# Mutating a minibinder against a MarR family transcriptional regulator from Spirochaetia

Target: MYTDKNLGEQLLTTLDACNAQIQATFTELLEPYDLTLTEYRALQILWTEDGLASKQLARKLGKEGSSITPMVKSLEEKHFVQRRENPADARSACVFLTEKGKQARIPARTLDGQLLACLKHSGSLQEADLYTLLRLLDKALISLRT

Starting binder: SKANEKFGEDMAEIMKPTMADFAELFPDLGRKLAEAEARAEASGGSEEAMAGVEQVKQDILDAAEFMRIDIKQSNAFYLKMTQ

All structures and binding outcomes here come from computed models, not measurements.

## p.Ile14Gln

The binder's Ile14, in helix 1, packed against target Thr110 and Gly113. Put simply, p.Ile14Gln was predicted to make the binder stick much less tightly. No reliable pose emerged, perhaps because a polar amide suited this close-fitting spot poorly. The starting binder remained the current lead.

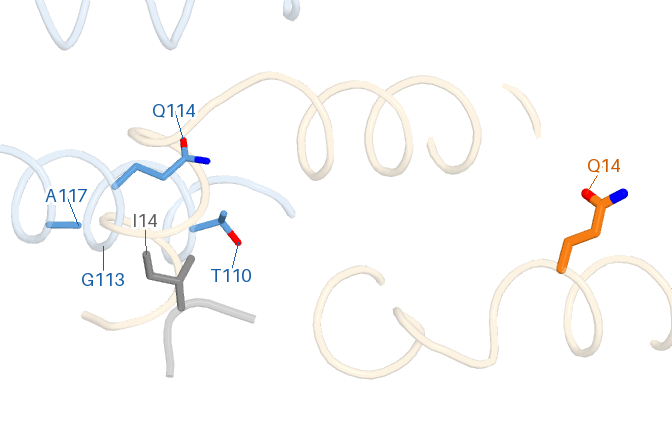
p.Ile14Gln overlaid on the earlier pose near target Thr110 and Gly113, with the old side chain gray, the new one orange and target residues blue. Dashes in these pictures mark polar contacts in a single prediction; some don't hold up in repeat predictions, and the text doesn't count them.

## p.Thr18Ala and p.Glu47Pro

Binder Thr18 hydrogen-bonded to target Thr110, while Glu47, in helix 2, had no consistent target contact. The pair's predicted effect on binding was strongly unfavorable, and the binder could not be placed with confidence. Alanine lacks the bonding hydroxyl and proline can disturb a helix, but their effects were not separated.

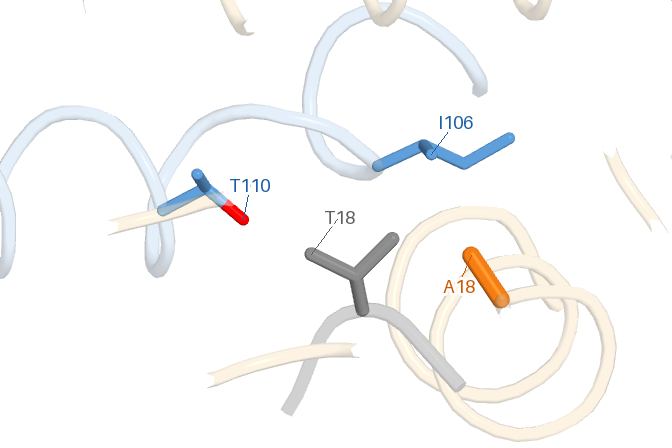
p.Thr18Ala overlaid on the earlier pose, beside target Ile106 and Thr110.

## p.Ile69Leu, p.Asp70Glu and p.Phe77Val

Along binder helix 2, Ile69 rested on target Pro32 and Tyr33, Asp70 met Pro107 and hydrogen-bonded to Thr110, and Phe77 covered Gln114, Ala117 and Cys118. These mutations left a weaker predicted binder, with an uncertain pose. Reshaping three contact points at once may have spoiled the fit.

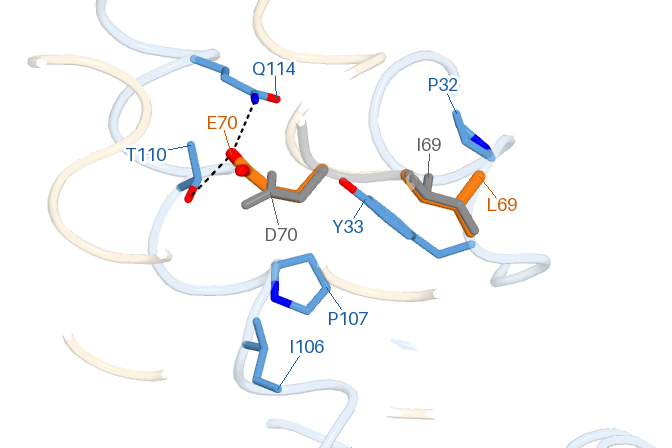
p.Asp70Glu and p.Ile69Leu near target Pro32, Tyr33, Pro107 and Thr110.

## p.Ala63Glu

Binder Ala63 sat against target Gln103 and hydrogen-bonded to it through its own backbone. When modeled, p.Ala63Glu appeared to impair binding severely, leaving no dependable pose. A long, charged side chain probably did not fit where the helix approached so closely.

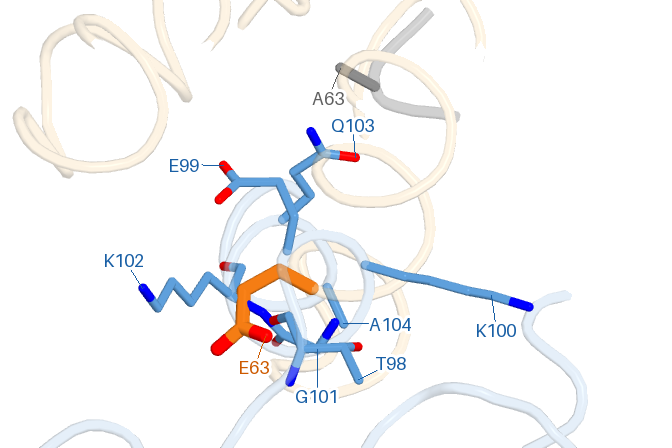
p.Ala63Glu overlaid on the earlier pose, near target Glu99, Lys100 and Gln103.

## p.Asp10Ser and p.Phe77Leu

Binder Asp10 only grazed target Lys120, whereas Phe77 lay across Gln114, Ala117 and Cys118. Together, the mutations were predicted to loosen binding greatly. No convincing pose formed. Leucine may have covered less surface than the aromatic ring, though the serine could also have mattered.

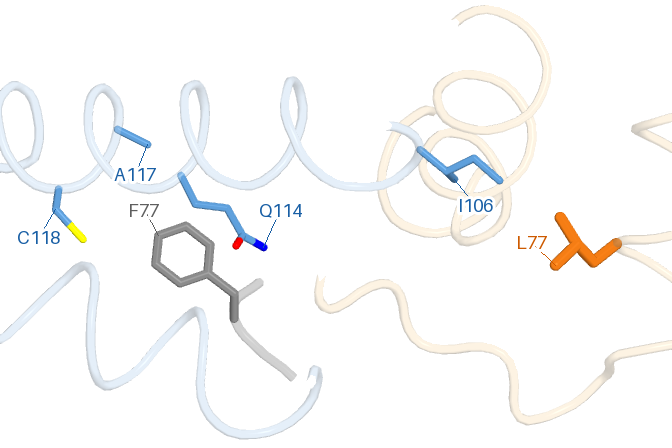
p.Phe77Leu overlaid on the earlier pose, facing target Gln114, Ala117 and Cys118.

## p.Ile14His, p.Lys32His and p.Asp70Val

Binder Ile14 and Asp70 both contacted target Thr110, and Lys32 formed a salt bridge with target Glu99. The computed effect was highly unfavorable, and the pose was unresolved. Any of the three could have contributed: histidine is more polar than isoleucine and usually lacks lysine's charge, while valine's side chain cannot hydrogen-bond.

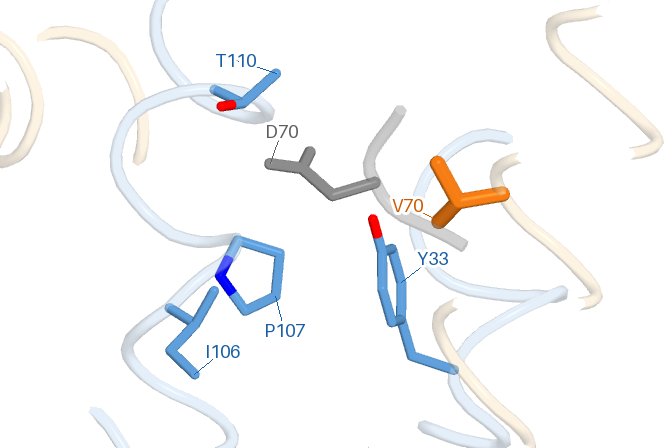
p.Asp70Val overlaid on the earlier pose, near target Tyr33, Pro107 and Thr110.

## p.Ile14Lys and p.Asp59Ser

Binder Ile14 lay on target Thr110 and Gly113. Binder Asp59 pressed against the like-charged target Glu99, its backbone bonding to Gln103. The mutations left a far weaker predicted binder that lacked a trustworthy pose. Any relief from charge repulsion may have been outweighed by putting lysine in a packing position.

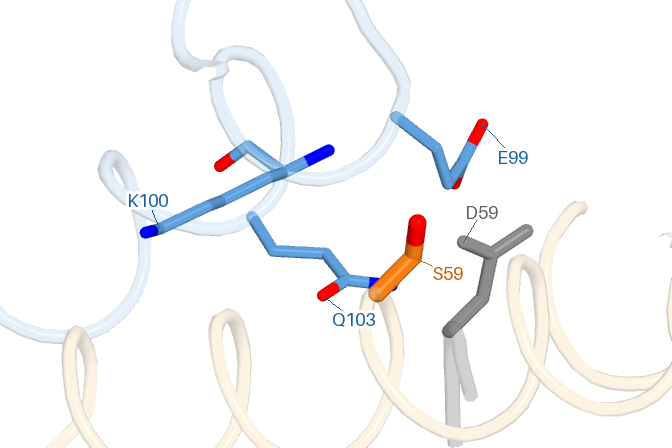
p.Asp59Ser overlaid on the earlier pose, beside target Glu99, Lys100 and Gln103.

## p.Leu29Val, p.Ile69Gly and p.Met81Thr

Binder Leu29 brushed target Glu99 and Gln103, Ile69 met Pro32 and Tyr33, and Met81 leaned on His121. In the model, this combination appeared to impair binding badly and gave no clear pose. All three side chains shrank, plausibly costing packing, and glycine may have loosened helix 2.

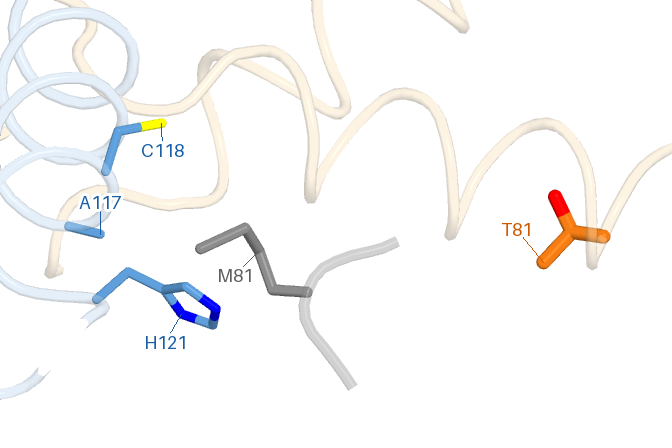
p.Met81Thr overlaid on the earlier pose, near target Ala117, Cys118 and His121.

## p.Ala3Glu, p.Asp70Thr and p.Lys72Glu

Binder Asp70 touched target Pro107 and hydrogen-bonded to Thr110, while Ala3 and Lys72 had no lasting target contacts. These mutations were predicted to make the binder stick more tightly, and the design became the current lead.

Thr70 hydrogen-bonded to target Tyr33 and packed against Thr110, while neither glutamate engaged the target. Binder Ser74 gained a hydrogen bond to target Gln114 and Met81 reached Cys118, although the Lys32 salt bridge disappeared. A short, uncharged hydroxyl side chain may have suited position 70, but it was not tested alone.

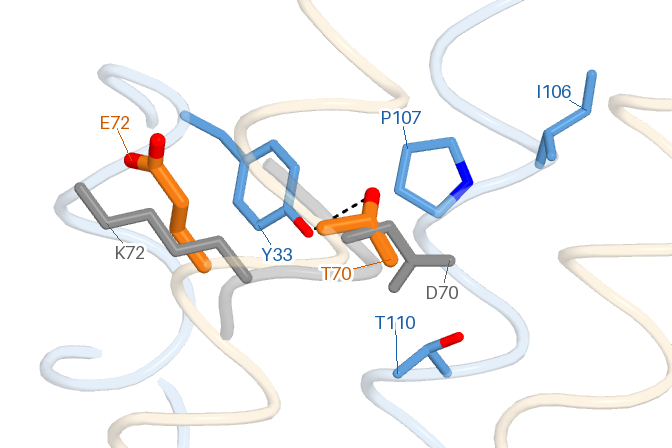
p.Asp70Thr and p.Lys72Glu with target Tyr33, Pro107 and Thr110.

## p.Ile14Leu, p.Ala63Met and p.Lys80Ile

Binder Ile14 contacted target Thr110 and Gly113, Ala63's backbone bonded to Gln103, and Lys80 paired with Glu28. The predicted effect was strongly unfavorable, with no credible pose. Crowding at position 63, loss of the salt bridge and leucine's different branching were all possible causes.

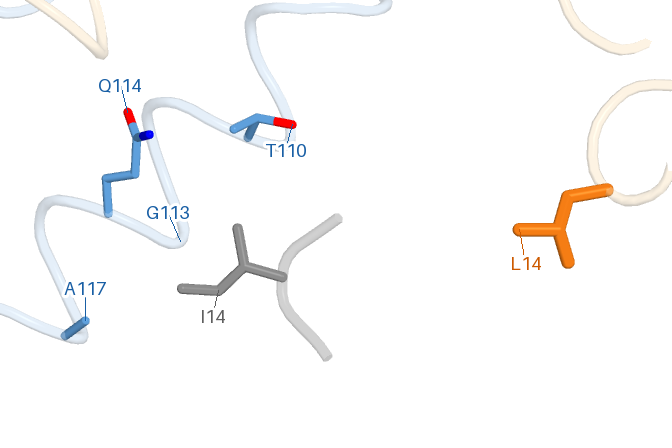
p.Ile14Leu overlaid on the earlier pose, near target Thr110, Gly113 and Gln114.

## p.Leu61Lys

Binder Leu61, in helix 2, made no persistent contact with the target. p.Leu61Lys left a much stronger predicted binder and was carried into the current lead.

Lys61 also stayed clear of the target, though binder Gln73 now packed against target Tyr33, and Phe77 against Ala117. The contacts did not explain so large a gain. Lysine may have acted indirectly, through the binder's own fold.

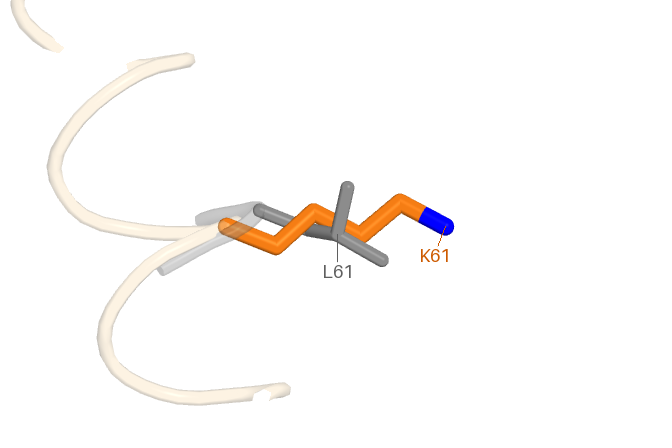
p.Leu61Lys, with no target residue close enough to be drawn.

## p.Thr18Ala and p.Leu79Lys

In the current lead, binder Thr18 packed against target Ile106 and hydrogen-bonded to both Ile106 and Thr110. Binder Leu79 had no regular target contact. The modeled pair appeared to enhance binding, and both mutations were kept.

Ala18 only skimmed its neighbors, and Lys79 did not engage the target. Binder Pro17 left target Arg109, but Asn4 and Phe7 gained contacts with target His121, and Met11 with Gln114. The smaller residue may have let helix 1 settle differently. Thr18's hydroxyl was evidently dispensable here, suggesting that the earlier result with p.Thr18Ala reflected the proline or the different background.

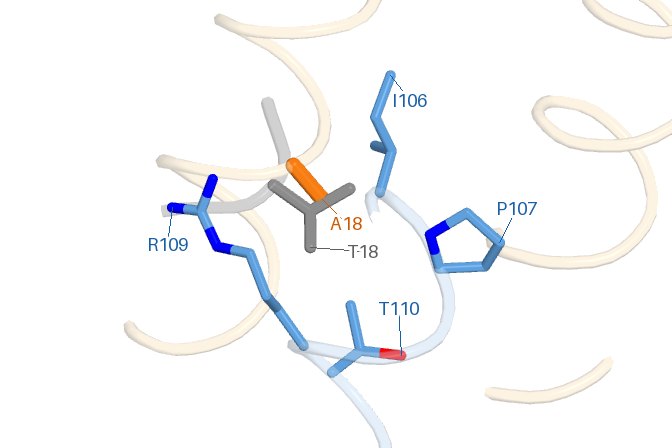
p.Thr18Ala beside target Ile106, Arg109 and Thr110.

## p.Leu25Phe

Binder Leu25, in helix 1, rested against target Gln103. p.Leu25Phe was predicted to make the binder stick far less tightly. The ring kept that contact and added target Ile106, but binder Asn4, Phe7 and Met11 lost their hold on target His121 and Gln114. The extra bulk may have tilted the helix, sacrificing distant contacts for nearby ones.

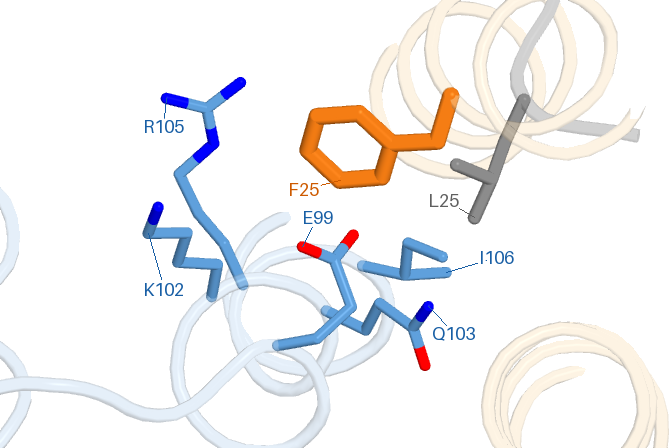
p.Leu25Phe near target Gln103, Arg105 and Ile106.

## p.Ala63Glu, p.Phe77His and p.Lys80Phe

Binder Ala63's backbone bonded to target Gln103, Phe77 lay against Leu29 and Gln114, and Lys80 formed a salt bridge with Glu28. The computed effect was sharply unfavorable, and no pose could be trusted. p.Ala63Glu had already fared badly alone, so this said little about the other two mutations.

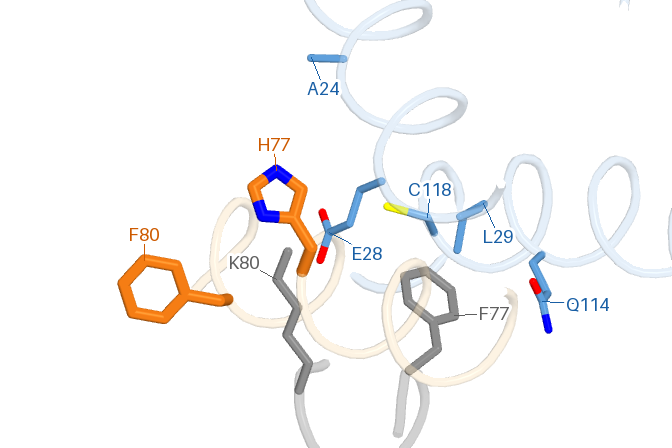
p.Phe77His and p.Lys80Phe overlaid on the earlier pose, near target Glu28, Leu29 and Gln114.

## p.Asp10Trp

Binder Asp10 made only glancing contact with target Ala117 and Lys120. p.Asp10Trp left a much weaker predicted binder. Tryptophan found no stable partner, and despite gains elsewhere, the contacts from binder Asn4, Phe7 and Met11 vanished again. The large ring may have displaced the start of helix 1.

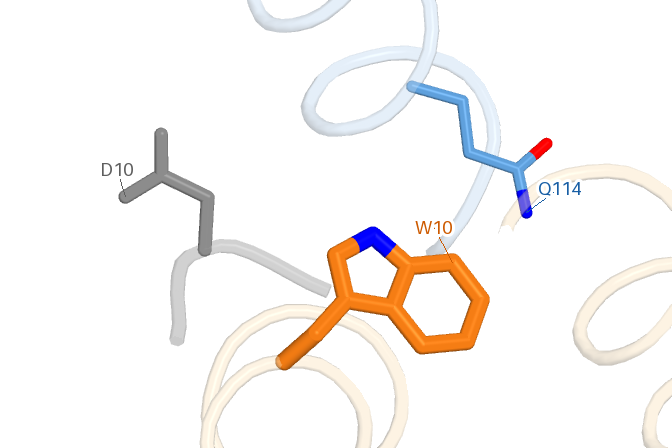
p.Asp10Trp near target Gln114, with the old binder overlaid on the new pose.

## p.Gln73Lys and p.Met81Val

Binder Gln73 touched target Pro32 and hydrogen-bonded to Gln114, while Met81 spanned Cys118 and His121. In the model, the pair appeared to impair binding greatly. Lys73 kept only Pro32, and Val81 only Cys118. Losing glutamine's amide, methionine's reach or both probably accounted for the drop.

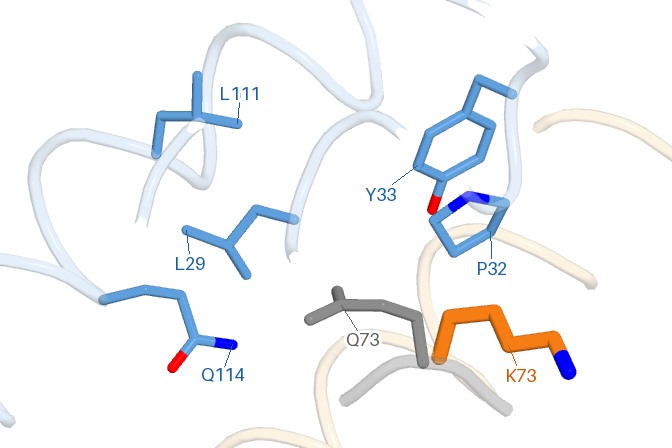
p.Gln73Lys near target Pro32, Tyr33 and Gln114.

## What this target wants from a binder

The best design carried p.Ala3Glu, p.Thr18Ala, p.Leu61Lys, p.Asp70Thr, p.Lys72Glu and p.Leu79Lys. It was predicted to bind far better than the start, with a confidently modeled interface.

Final binder: SKENEKFGEDMAEIMKPAMADFAELFPDLGRKLAEAEARAEASGGSEEAMAGVEQVKQDIKDAAEFMRITIEQSNAFYKKMTQ

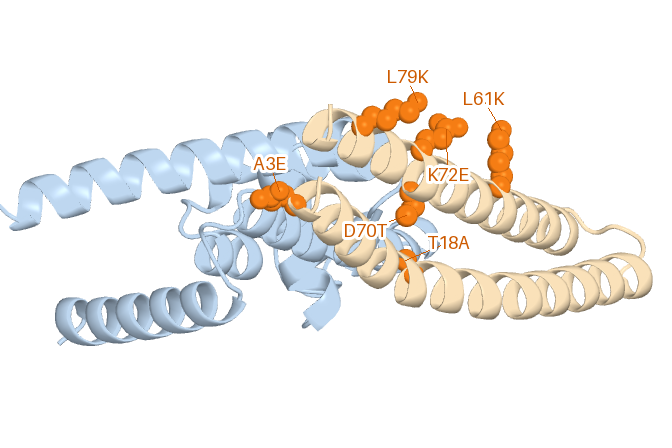
The final complex, with the target pale blue, the binder pale orange and side chains that differ from the start as orange spheres.

On binder helix 1, the predictions favor nonpolar Ile14 against target Thr110 and Gly113, and modestly sized Leu25 against Gln103. They also favor preserving the contacts of binder Asn4, Phe7 and Met11 with target His121 and Gln114. Binder Asp21 supplied a salt bridge to target Arg109, and Phe22 covered Ile106.

On helix 2, they favor a small residue at position 63. Binder Phe66, never mutated, nestled among target Tyr33, Phe80, Lys100, Gln103, Ala104 and Pro107. The models also support keeping the binder's hydrophobic Ile69 on target Pro32 and Tyr33, an amide at 73 for Gln114, aromatic Phe77 on Leu29 and Gln114, a positive charge at 80 for Glu28, and long Met81 on Cys118 and His121. These positions were only changed in combinations, so their individual importance is less certain.

Away from the interface, the predictions favor lysine over leucine at binder position 61. They argue against glutamine at 14, glutamate at 63 and bulky aromatic rings at 10 or 25.